# A nanobody against a Xanthocytophaga CAP domain-containing protein

The target is a CAP domain-containing protein from Xanthocytophaga.

Target sequence: MFVANKMCIYSYLISGFVLTSFFMVGCQKEEKDVEDMRSMLTLVNTIRTAGCQCGSDWIPPAQELTWNDTLSIAADNHATDMSKREYFDHISPEGTSPIQRAQQVGYSGLYIGENIARGYSSMQRVIDDWKASESHCKTMMDTLYTEMGAGRSETYWVQEFGSR

Starting nanobody, numbered sequentially along the chain: QVQLQESGGGLVQAGGSLRLSCAGSGRISSLYMIAWFRQAPGKEREFVSSIIWGDGDTVYRDSVKGRFTIARDNAANAVYLQMNSLKPEDTAVYYCAAADQDPRKTYWGQGTQVTVSS

Here is the predicted structure of the unmutated complex.
Amino acid sequence: MFVANKMCIYSYLISGFVLTSFFMVGCQKEEKDVEDMRSMLTLVNTIRTAGCQCGSDWIPPAQELTWNDTLSIAADNHATDMSKREYFDHISPEGTSPIQRAQQVGYSGLYIGENIARGYSSMQRVIDDWKASESHCKTMMDTLYTEMGAGRSETYWVQEFGSR
Amino acid sequence: QVQLQESGGGLVQAGGSLRLSCAGSGRISSLYMIAWFRQAPGKEREFVSSIIWGDGDTVYRDSVKGRFTIARDNAANAVYLQMNSLKPEDTAVYYCAAADQDPRKTYWGQGTQVTVSS
């Protein structure tokens, strides 16, 4: 779930993240390189191939996803838009949905799943919290999807899942 | 089971117009979304335009926005793509597709060739 009333999670992550990130100072200037969004695919596929407890439901192992550059563009556009215009929603202020945004950049499938998060500076933390959230976990595990992309702007993160 | 059939393709000079039709064997108004895709030789299939049947909301790929118009016609059980100001880069096989919500399944037409000569 990605509702703005989850801002309390942000404060917990900041305190925990700050303590561990001091040792990583030497990697700070390579932040973009370290956060290659394709690493998100590896983390999601680790979860999919292992199976996942999504809330009260055990979801058995699912096939690995492949990376899709068009979905990644859609994800990056939405992350950037949310951070720049300071909103947090699957639906943009203009009323565009995840599928419409993917279509606008040329995605050739008609089914999209989307996970969004705000207030994270670590990819592993965002993945862990999505995994712990029933609805987000089920989106990552949905066997309809065959591919994904991801994007980040500041502390905003977006996953776009699709099937063609 | 829904079967889709495209028609209206052909050869046209650059700057010209064509109107594609997508007719369904079953009631396509019961489906969530109808879309047009195209595939040029050696390229991946790409989205062109879509319409949500219920509310009429439309989406266009940026490169065709302002030149192409998608419209639905309930009486004809069809969706149309009006293509104006055609360019050689619009040359492709155009496919109609329909998305259902339950089950989440896409139905594809067999395609119609559009060729835009310079």

All structures and binding outcomes here are computed predictions rather than measurements.

## CDR3 and CDR2 at the target's strand and helix

Design 1 changes the binder's A to L at position 99 and D to E at 102. By the model, it is much less likely to bind than the reference, the best design so far, which for now is the starting nanobody. In CDR3, A99 rests against the target's strand residues L110 and Y111, while D102 has no steady partner. Leucine may crowd the strand here, but the variant has no reliable placement to examine.

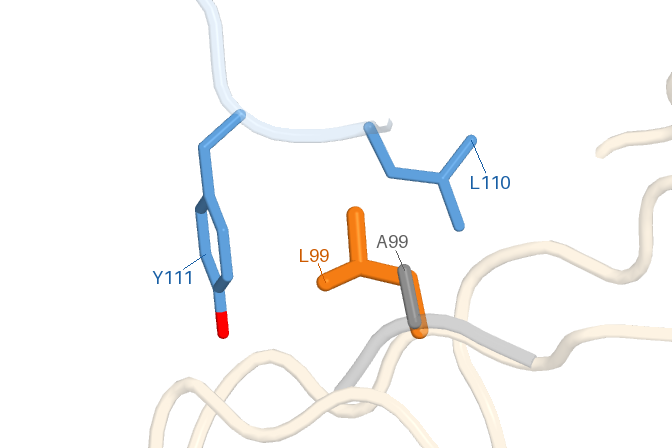
A to L at binder position 99 beside target L110 and Y111, with the old side chain gray, the new one orange and target residues blue. The close-ups each come from a single predicted structure, whose polar contacts are dashed; the text follows the consensus of the predictions, so the two can differ.

Design 2 substitutes S to G at position 50, D to G at 100, R to G at 104 and T to S at 106. Predicted binding becomes far less likely. In the reference, binder S50 hydrogen-bonds to the target's helix residue Q103, and binder R104 lies against target Y111 and L144 while forming a salt bridge with D142. Glycine cannot supply these side-chain contacts and may also loosen the loops.

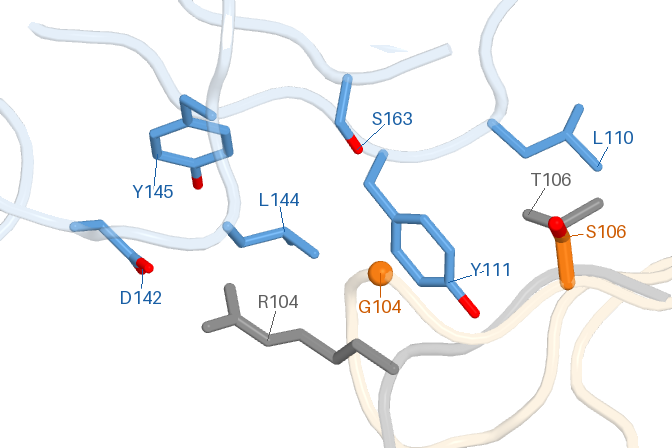
R to G at 104 and T to S at 106, overlaid on the reference pose near target Y111, D142 and L144.

Design 3 makes S to L at position 50 and T to I at 106, and the model rates it much less likely to bind. Both substitutions trade a hydroxyl for hydrocarbon. Leucine cannot keep the hydrogen bond to target Q103, a plausible cost, whereas binder T106 only grazes the strand.

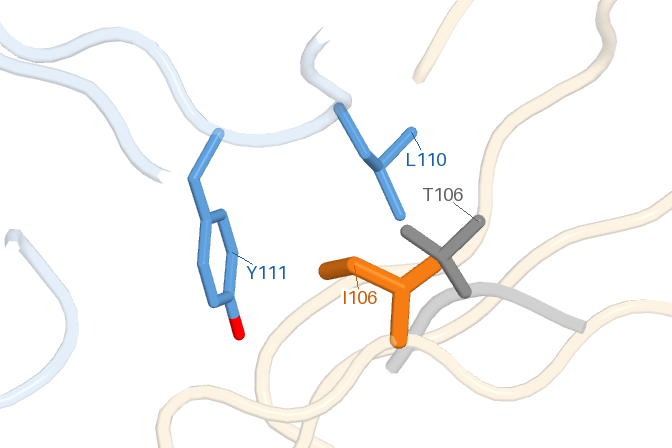
T to I at 106 beside target L110 and Y111.

Design 4 combines A to K at position 35, A to V at 99, P to L at 103 and T to V at 106. Its modelled chance of binding falls sharply. Binder A35, in CDR1, sits against target L110, so lysine would bring a long, charged chain to a nonpolar contact. The other substitutions could also contribute.

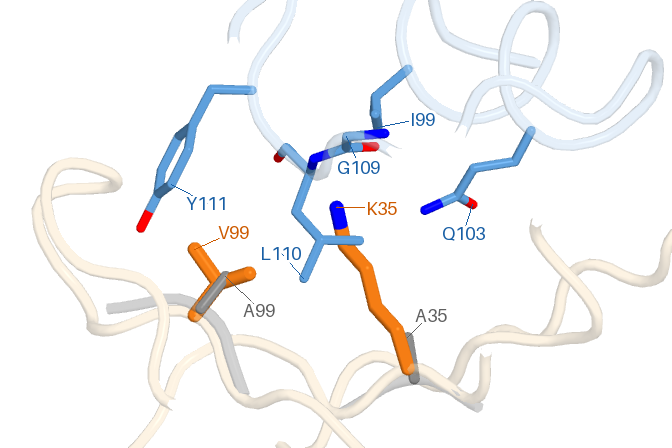
A to K at 35 and A to V at 99, overlaid on the reference pose near target L110 and Y111.

Design 5 has G to S at position 54, A to F at 99, D to N at 100 and T to I at 106. Binding is far less likely, by the model. Phenylalanine may not fit where alanine meets target L110 and Y111. Binder G54 has no lasting contact, and D100 bonds to target Y111 through the backbone, which asparagine could in principle preserve.

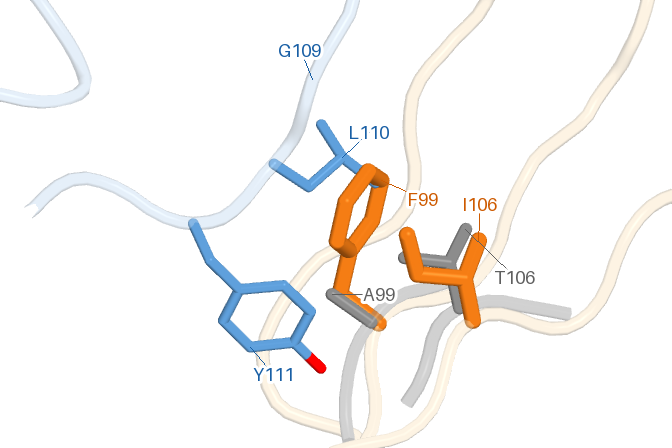
A to F at 99 and T to I at 106, overlaid on the reference pose near target L110 and Y111.

Design 6 substitutes M to Q at position 33, A to L at 99 and D to N at 100. The model finds it much less likely to bind. Binder M33, in CDR1, only brushes target I99, Q103 and L110. Leucine again enlarges the residue facing the strand, but the old contacts do not settle the cause.

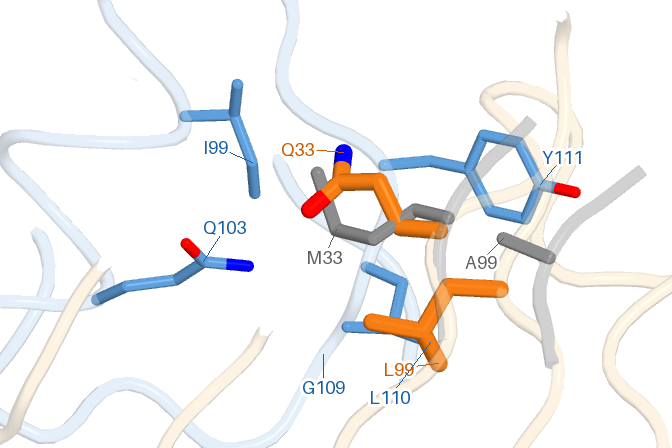
M to Q at 33 and A to L at 99, overlaid on the reference pose near target Q103, L110 and Y111.

## CDR2 and CDR1 around target Q103

Design 7 makes S to V at position 50, I to L at 52, V to T at 59 and A to G at 97. Its predicted likelihood of binding drops steeply. Binder V59 leans on the target's Q100, Q103 and Q104, while I52 and A97 are peripheral. Removing the hydroxyl at 50 and adding one at 59 may mismatch the helix at both places.

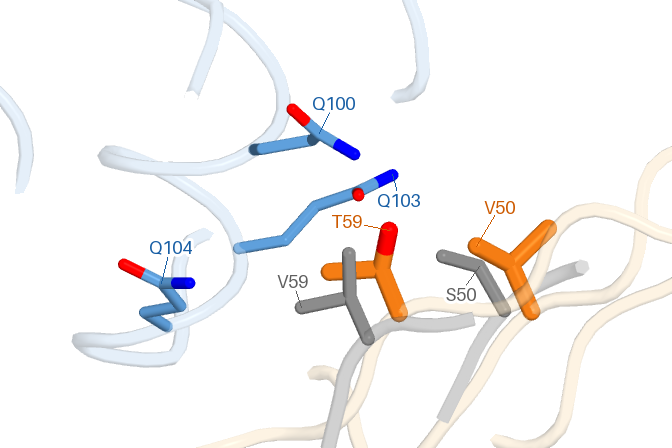
V to T at 59 and S to V at 50 beside target Q100, Q103 and Q104.

Design 8 changes S to D at position 50, I to L at 52, P to N at 103 and K to A at 105. It is far less likely to bind, the model predicts. Unlike serine, charged aspartate cannot donate a hydrogen bond to target Q103, and it is costly to bury. Binder K105 bonds to target Y111 through the backbone, so alanine's effect is unclear.

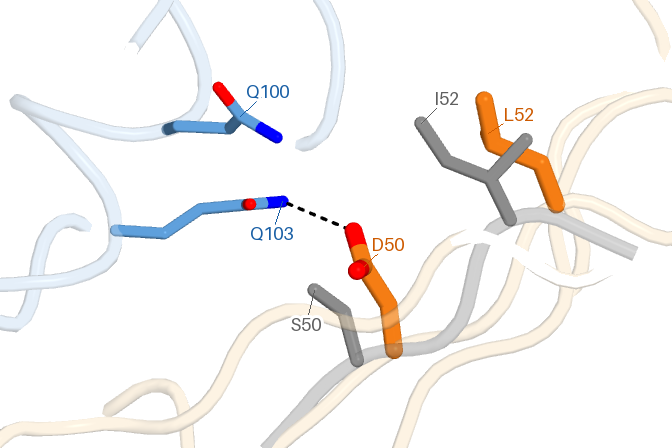
S to D at 50 and I to L at 52 beside target Q100 and Q103.

Design 9 carries L to N at position 31, M to Q at 33 and D to N at 100. By the model, binding is much less likely. Binder L31 makes no steady contact, M33 a marginal one and D100 a backbone bond, so the contacts offer little explanation.

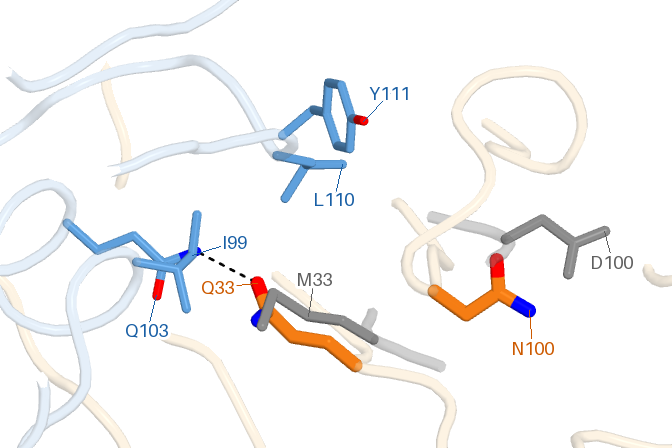
M to Q at 33 and D to N at 100 near target Q103, L110 and Y111.

Design 10 pairs M to Q at position 33 with P to L at 103. It is more likely to bind, by the model, and becomes the reference. Where methionine merely brushed the surface, binder Q33 hydrogen-bonds to target Q103, amide to amide. Binder L103 gives up proline's slight contact with target Y111, but removing proline may let CDR3 resettle. Binder Q101 now lies against Y111 and bonds to the backbone of target L110, while binder D100 loses its bond. Neither substitution alone can take the credit.

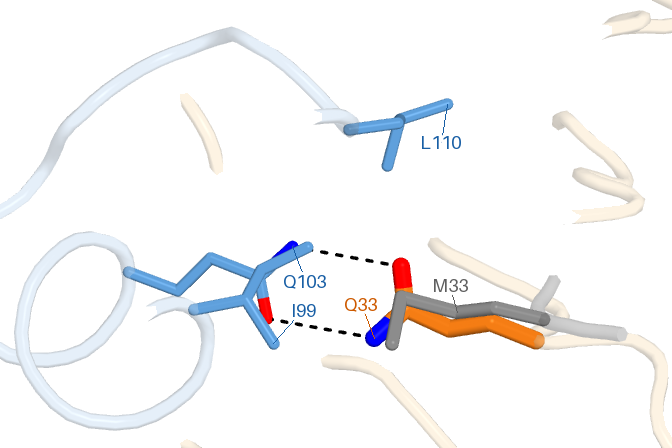
M to Q at 33 near target I99, Q103 and L110.

## CDR3 along target L110 and Y111

Design 11 substitutes A to S at position 97, A to Y at 99, Q to R at 101 and K to L at 105. The model makes it far less likely to bind than the new reference. Arginine replaces the amide that bonds to target L110, and tyrosine adds a large ring beside it. Either might disturb the fit along the strand.

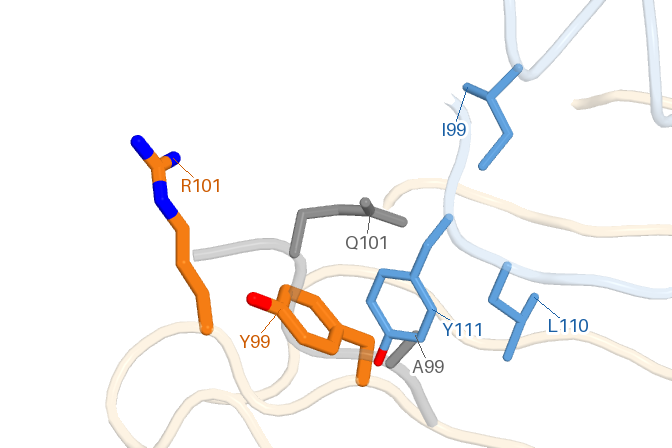
Q to R at 101 and A to Y at 99, overlaid on the reference pose near target I99, L110 and Y111.

Design 12 makes S to L at position 29, L to N at 31, Q to M at 33 and A to N at 99. Predicted binding is more likely, and these substitutions carry forward. Binder N99 keeps alanine's contact with target L110 and hydrogen-bonds to Y111. That bond, and a new backbone bond between binder R104 and Y111, may offset losing the bond from position 33 and the salt bridge to target D142. Binder positions 29 and 31 have no steady contacts before or after.

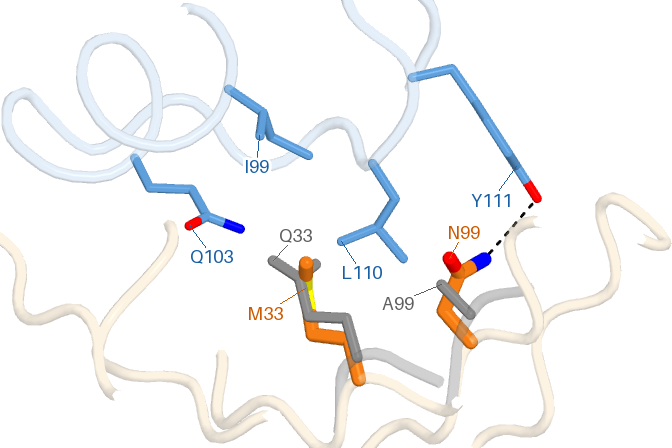
A to N at 99 and Q to M at 33 near target Q103, L110 and Y111.

Design 13 has V to Y at position 59, N to F at 99, D to V at 100 and R to I at 104. Its chance of binding is much lower, by the model. Phenylalanine removes the side-chain bond to target Y111, isoleucine lacks arginine's reach toward target L144, and tyrosine may crowd the helix.

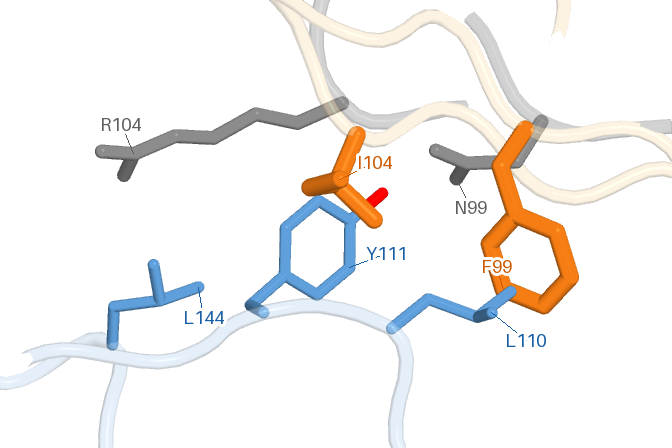
R to I at 104 and N to F at 99, overlaid on the reference pose near target L110, Y111 and L144.

Design 14 changes M to Q at position 33, N to L at 99 and D to N at 100. The model judges it more likely to bind, making it the reference. Binder Q33 and S50 both regain hydrogen bonds to target Q103. Binder L99 gives up the bond to target Y111 but keeps a nonpolar contact with L110, and N100 just grazes Y111. Design 6 has these same residues and fares poorly, differing only at binder positions 29, 31 and 103. Their value therefore appears to depend on the surrounding loops.

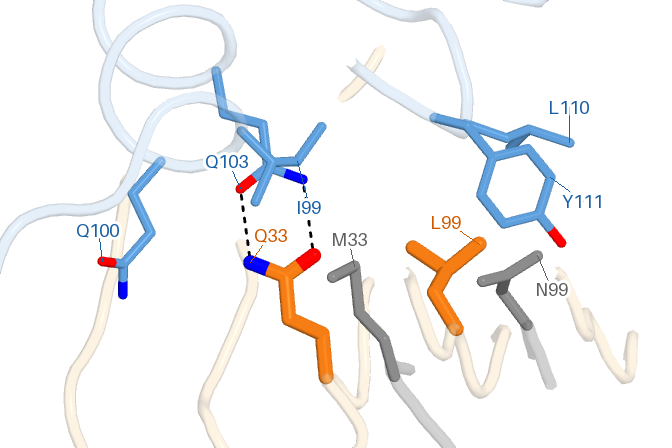
M to Q at 33 and N to L at 99 near target Q103, L110 and Y111.

Design 15 substitutes D to Q at position 57, V to N at 59, Q to L at 101 and R to W at 104. Modelled binding is far less likely. Leucine cannot reproduce binder Q101's bonds to the backbone of target L110 and I112, and tryptophan cannot form the reference's salt bridge with target D142. The CDR2 substitutions also alter contacts with target Q100, so the loss may have several sources.

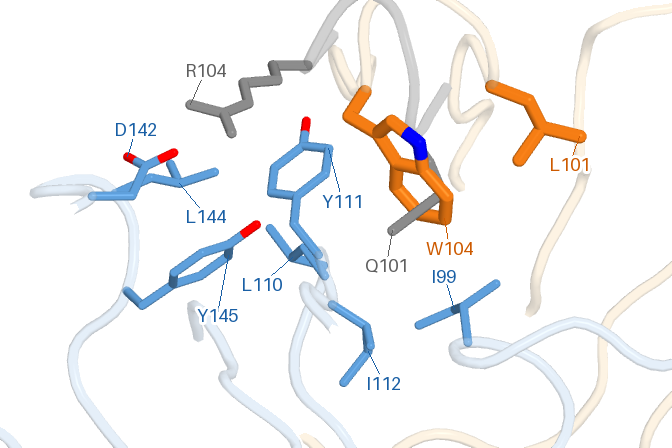
R to W at 104 and Q to L at 101, overlaid on the reference pose near target L110, Y111, I112 and D142.

## What the target wants from a binder

Design 14 is the best overall. It has a confidently modelled interface and is predicted to be far more likely to bind than the starting nanobody.

Its sequence: QVQLQESGGGLVQAGGSLRLSCAGSGRILSNYQIAWFRQAPGKEREFVSSIIWGDGDTVYRDSVKGRFTIARDNAANAVYLQMNSLKPEDTAVYYCAALNQDLRKTYWGQGTQVTVSS

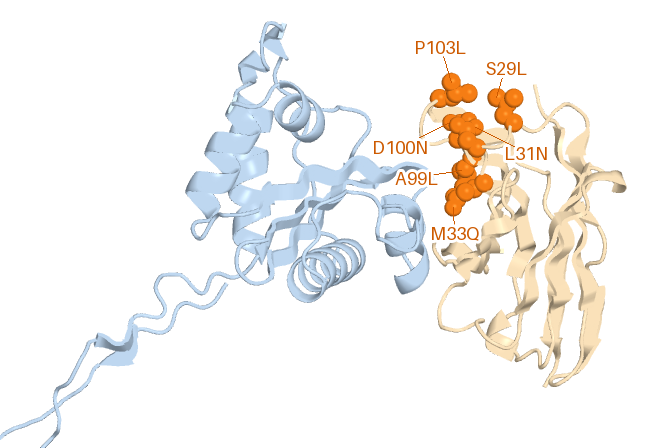
The final complex, with the target pale blue, the binder pale orange and side chains that differ from the start as orange spheres.

At the target's helix, the predictions favor neutral hydrogen-bonding partners for Q103, here binder Q33 and S50. Beside them, binder D57 bonds to target Q100 and compact V59 rests on the helix.

At the strand, they favor nonpolar cover for target L110, from binder F37, L99 and W108, and hydrogen bonds from Q101 and residues 104 to 106. Binder F47 lies against target Q103 and S108. Salt bridges join binder R104 to target D142 and binder E44 to target R164. Every improved design also has leucine in place of proline at binder position 103, perhaps for loop shape, although design 4 shows that this is not sufficient.

The predictions disfavor designs with an aromatic ring at binder position 99, lysine at 35, or replacements for S50, V59, Q101, R104, K105 or T106. Each of these comes alongside other substitutions, so they are cautions rather than isolated effects.